User: What surface of acyl carrier protein does this antibody Fv cover?
Target sequence: MSAMYEKLVDILGNHFAVDRGTITPEATFEDLKMDSLFLVEFLLVIQSEFDVKLEDDAATLTDTIGHVAHLLEDRTKATAQ
Starting design: VH: QVQLVQSGAEVQKPGASVKVSCKASGYTFTDRLINWVRQATGQGLEWMGWMLPEEGKTGYAQKFQGRVTLTRNTSISTAYMELTSLRSEDTAVYYCATGGELYTPGFIVLDYWGQGTLVTVSS VL: DIQLTQSPSSLSASVGDSVTITCRASQGIYKLLAWYQQRPGKVPEVLIYAASTLQSGVPSRFSGSGSGTDFTLTISSLQPEDVATYYCQKYSLVPSTFGQGTRLEIK

Model: It covers a mostly helical patch, where the target's hydrophobic Leu37, Phe38, Val40 and Leu44 surround Glu41, with Asp10, His15 and Glu49 nearby. Both CDR3 loops and light-chain CDR1 make most of the contacts, and heavy-chain Lys57 forms a salt bridge with target Asp35. Numbering is sequential along each chain. All structures and binding effects here are computed, not measured.

User: Is heavy-chain T104I predicted to gain or lose affinity?

Model: Likely to lose it. Threonine and isoleucine both only graze target Leu44, so the added hydrophobic bulk finds no new partner. Heavy-chain Trp50 also loses contact with target Phe38, which may contribute. The starting design remains the incumbent.

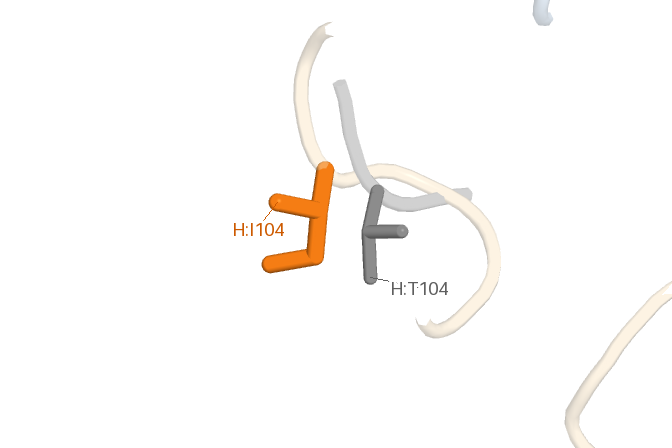
Heavy-chain T104I has no target residue close enough to draw; close-ups show old side chains in gray, new ones in orange and target residues in blue. These views use one predicted model apiece and draw its polar contacts as dashes; only those that persist from model to model count as bonds in the text.

User: Is heavy-chain L102I/T104A/I108L harmful or helpful?

Model: Helpful, the predictions say. In CDR3, Ile102 packs against target Leu37 and Val40, where leucine only brushed Leu37. Ala104 still grazes target Leu44, and Leu108 keeps the contact with target Glu41. Heavy-chain Tyr103 gains target Asp56, while Pro105 loses target Leu44 and Phe107 loses target Leu37. The loop may fit better overall, but no single mutation can take the credit. All three are carried forward.

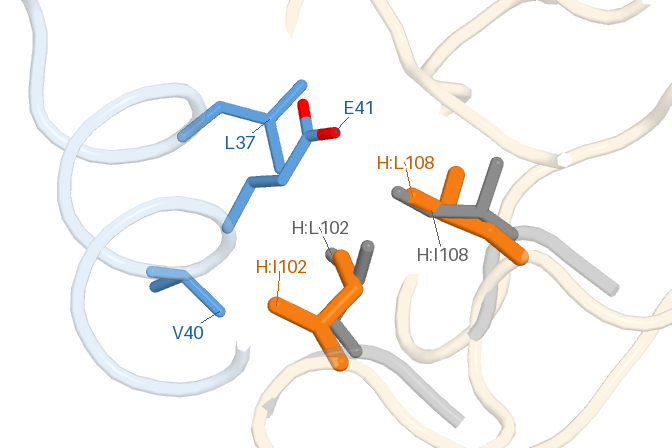
Heavy-chain L102I and I108L with target Leu37, Val40 and Glu41.

User: Does heavy-chain Y103K with light-chain L32V/V94L weaken or strengthen the grip?

Model: It strengthens the predicted grip. Heavy-chain Lys103 keeps tyrosine's contact with target Val40 but loses Asp56. In the light chain, Val32 keeps target His15 and gives up Val45, while the longer Leu94 reaches target Phe16 as well as Phe38. Light-chain Tyr30 adds packing and a hydrogen bond with target Asn14, and regains a starting hydrogen bond to the Asp10 backbone. These gains plausibly outweigh the losses, and the variant becomes the incumbent.

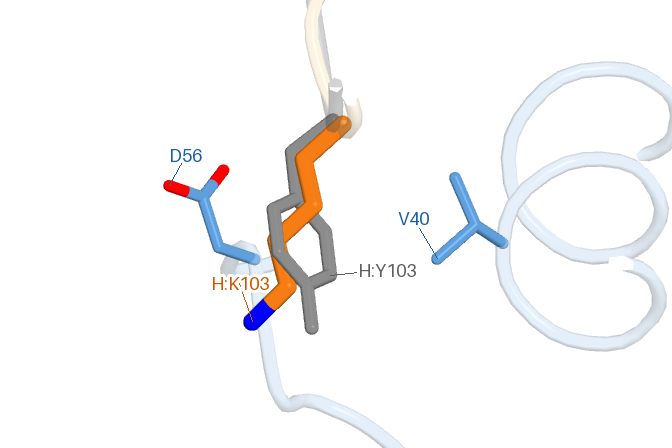
Heavy-chain Y103K with target Val40 and Asp56.

User: Rate heavy-chain D111I as positive, negative or null for predicted affinity.

Model: Strongly negative, most likely. Asp111 has no lasting target contact, yet with isoleucine the complex cannot be modelled reliably. An aspartate at the base of CDR3 often helps shape the loop, so the damage may be indirect. Asp111 stays.

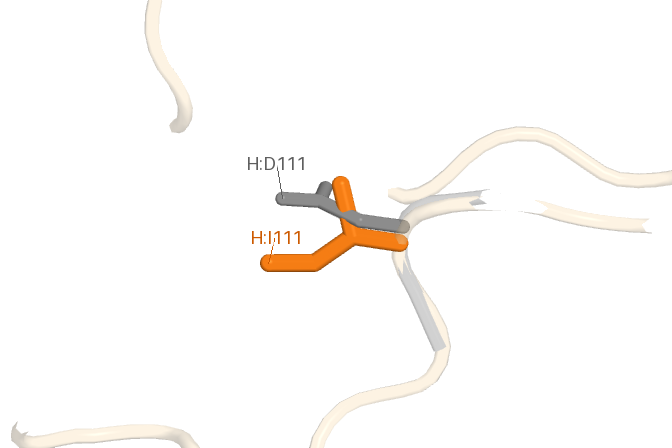
Heavy-chain D111I laid onto the earlier design's pose, with no target residue close enough to draw.

User: My colleague thinks heavy-chain E54A binds more poorly than the incumbent. Is that true?

Model: No, predicted binding is comparable. Neither glutamate nor alanine at this CDR2 position touches the target consistently, so there is no contact to lose. The incumbent stands.

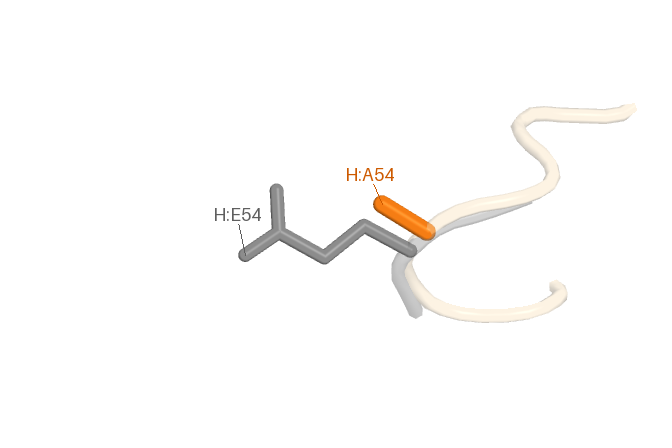
Heavy-chain E54A, with no target residue near enough to show.

User: Suppose someone swaps in light-chain Y30H. Is that an upgrade?

Model: No, a large predicted downgrade. Tyr30 lies against target Ile11, Asn14, His15 and Glu49, and hydrogen-bonds to Asn14 and the Asp10 backbone. With histidine, no dependable binding arrangement emerges. The smaller ring probably cannot supply both tyrosine's packing and the reach of its hydroxyl. Tyr30 stays.

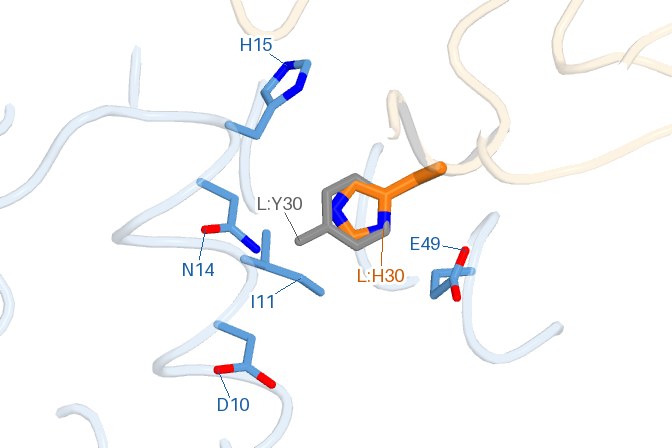
Light-chain Y30H laid onto the earlier design's pose, with target Asp10, Ile11, Asn14, His15 and Glu49.

User: Assess whether light-chain P95G is expected to gain or lose affinity.

Model: It likely gains. Neither residue at this CDR3 position holds a target contact. Nearby, light-chain Ser92 trades its hydrogen bonds to target His15 and Glu41 for packing against His15, which does not obviously explain a gain. Glycine's flexibility may let the loop settle better. Gly95 joins the incumbent.

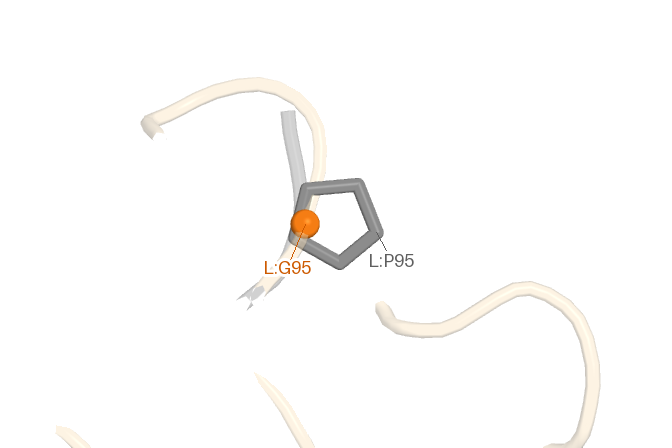
Light-chain P95G, with no target residue close enough to draw.

User: Does heavy-chain I102L harm or help?

Model: Neither, going by the predictions. In the incumbent, Ile102 now only skims target Leu37 and Val40, and the restored leucine skims Leu37 alone. Either isomer seems adequate at this edge of the interface. Ile102 is retained.

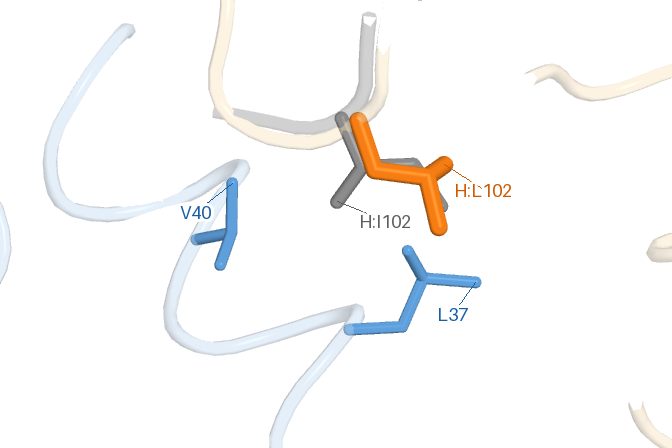
Heavy-chain I102L with target Leu37 and Val40.

User: Is the grip weaker or stronger with light-chain L93V?

Model: Weaker, as modelled. Like leucine, valine packs against target Leu37, Phe38 and Glu41 and makes a backbone hydrogen bond to Glu41. However, neighbouring Ser92 loses its packing against target His15. The shorter side chain may fill this hydrophobic site less well and shift the loop. Leu93 stays.

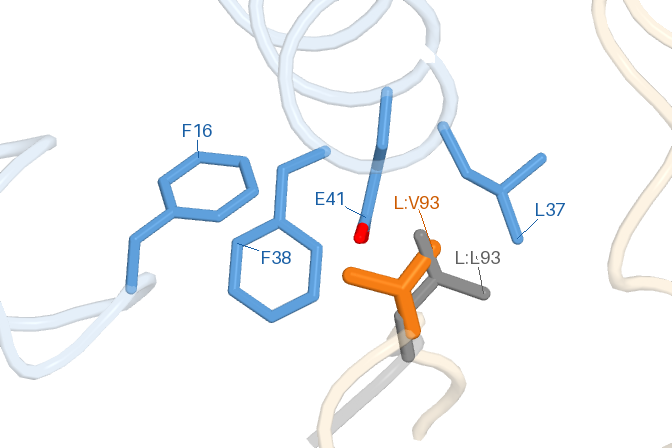
Light-chain L93V with target Phe16, Leu37, Phe38 and Glu41.

User: How do you rate heavy-chain E54G: positive, negative or null?

Model: Null, most likely. Glycine, like glutamate and alanine, makes no steady contact with the target, so this side chain appears to matter little. The incumbent keeps Glu54.

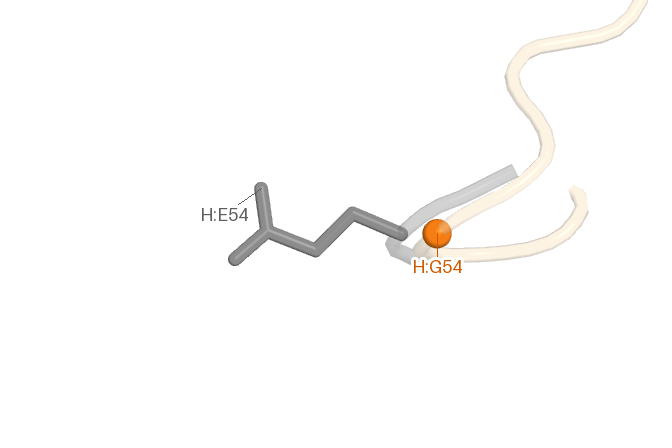
Heavy-chain E54G, with no target residue in drawing range.

User: My colleague expects poorer binding from heavy-chain L52V with light-chain Y30K/Y91N. Do you agree?

Model: Yes, it is predicted to be far poorer. Light-chain Lys30 forms a salt bridge with target Asp10 and keeps Glu49, but loses tyrosine's contacts with Ile11, Asn14 and His15. Light-chain Tyr91 brushes target His15 and Glu41, whereas asparagine brushes only Glu41. Heavy-chain Val52 grazes target Leu37, as leucine does. The salt bridge seemingly cannot repay the loss of two aromatic rings, though this round cannot apportion the blame. None of the three is kept.

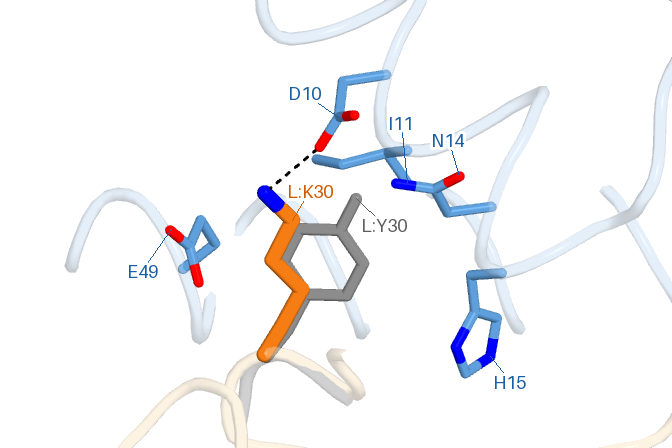
Light-chain Y30K with target Asp10, Ile11, Asn14, His15 and Glu49.

User: Would heavy-chain F107L with light-chain Y30N/A50Y be an upgrade?

Model: No, a predicted downgrade. Heavy-chain Phe107 spans target Val40, Glu41 and Leu44, but leucine reaches only Leu44. Light-chain Asn30 retains only target Glu49. In light-chain CDR2, where alanine just grazes target Ser48, Tyr50 packs against it and hydrogen-bonds to Glu49 and the backbones of Val45 and Glu49. Those additions could be useful alone, but here the losses appear to dominate. The incumbent holds.

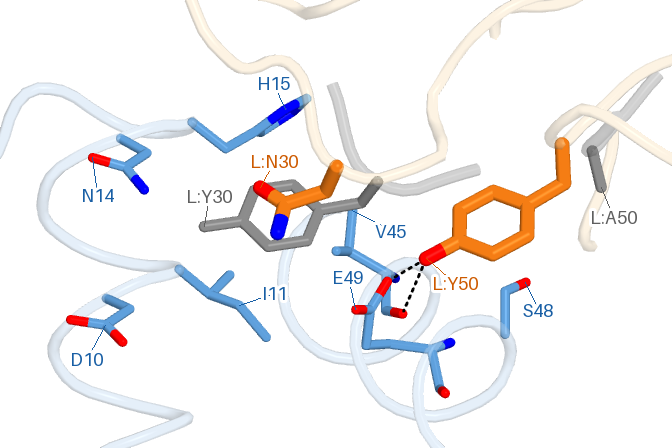
Light-chain Y30N/A50Y with target Asp10, Ile11, Asn14, His15, Val45, Ser48 and Glu49.

User: Is light-chain L94Q predicted to gain or lose affinity?

Model: Likely neither; the predicted affinity holds. Leu94 now packs against target Phe16, Ala17 and Phe38. Glutamine keeps both aromatic partners and exchanges Ala17 for a hydrogen bond to the Phe16 backbone, while heavy-chain Ile102 settles against target Leu37. The trade looks even, suggesting that this site accepts a polar tip. Leu94 remains.

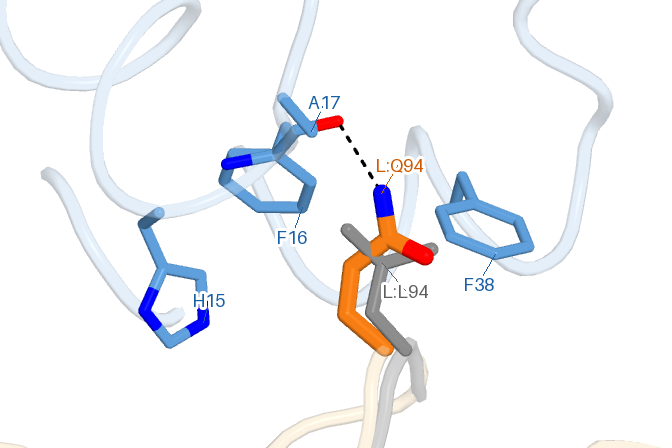
Light-chain L94Q with target His15, Phe16, Ala17 and Phe38.

User: Is heavy-chain F107R/L108V with light-chain L93H harmful or helpful?

Model: Very harmful in the predictions, which give no reliable complex. In the incumbent, all three positions touch target Glu41, with Phe107 also covering Val40 and Leu44, and Leu93 covering Leu37 and Phe38. Arginine and histidine could in principle pair with the glutamate, but probably suit its hydrophobic surroundings poorly, and valine has less reach than leucine. The individual effects cannot be separated, and all three are dropped.

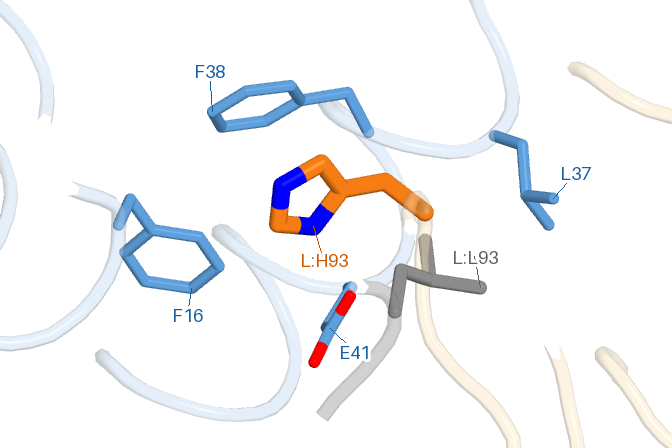
Light-chain L93H with target Phe16, Leu37, Phe38 and Glu41.

User: Does heavy-chain F107E with light-chain Y30P/L94M loosen or tighten the grip?

Model: It is expected to loosen it. Heavy-chain Glu107 keeps only target Leu44 and brings a negative charge toward an already acidic surface. Light-chain Pro30 packs against target His15, Val45 and Glu49 but loses tyrosine's hydrogen bonds, and Met94 keeps target Phe16 and Phe38 without Ala17. Light-chain Lys31 gains a backbone hydrogen bond to target Glu49, while heavy-chain Lys103 loses the contact it had recovered with target Asp56. Removing the two aromatics is the plausible cost. The incumbent stands.

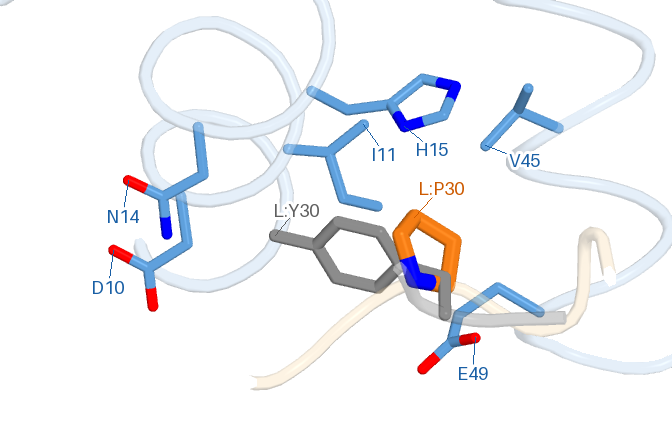
Light-chain Y30P with target Asp10, Ile11, Asn14, His15, Val45 and Glu49.

User: Which design is best overall?

Model: The one carrying heavy-chain L102I/Y103K/T104A/I108L and light-chain L32V/V94L/P95G. It is predicted to bind far better than the start, with a confidently modelled interface.
Final design: VH: QVQLVQSGAEVQKPGASVKVSCKASGYTFTDRLINWVRQATGQGLEWMGWMLPEEGKTGYAQKFQGRVTLTRNTSISTAYMELTSLRSEDTAVYYCATGGEIKAPGFLVLDYWGQGTLVTVSS VL: DIQLTQSPSSLSASVGDSVTITCRASQGIYKVLAWYQQRPGKVPEVLIYAASTLQSGVPSRFSGSGSGTDFTLTISSLQPEDVATYYCQKYSLLGSTFGQGTRLEIK

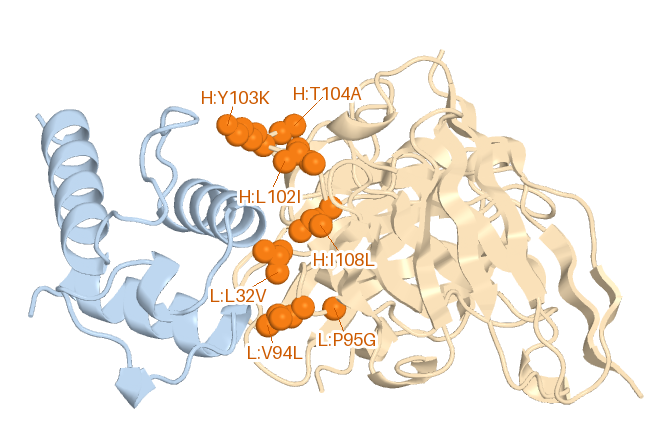
The final complex, with the target in pale blue, the binder in pale orange and side chains that differ from the start as orange spheres.

User: What does this target want from a binder?

Model: The predictions favor hydrophobic packing along its helices, with well-placed hydrogen bonds. In the light chain, that means tyrosine at 30 against target Asp10, Ile11, Asn14, His15 and Glu49, leucine at 93 against Leu37, Phe38 and Glu41, and leucine or glutamine at 94 to reach Phe16 and Phe38. Glycine is preferred to proline at 95.

In the heavy chain, they favor keeping Phe107 across target Val40, Glu41 and Leu44, although it is only ever replaced alongside other mutations. Trp50 on target Leu37, Leu108 on Glu41, Lys103 on Val40 and Asp56, and the Lys57 salt bridge to Asp35 support the interface. Position 54 is tolerant, and 102 accepts leucine or isoleucine.

They argue against replacing light-chain Tyr30, shortening light-chain Leu93, putting isoleucine at heavy-chain 104, or trading aromatic packing for charge. They also favor leaving heavy-chain Asp111 in place, even though it has no steady contact with the target.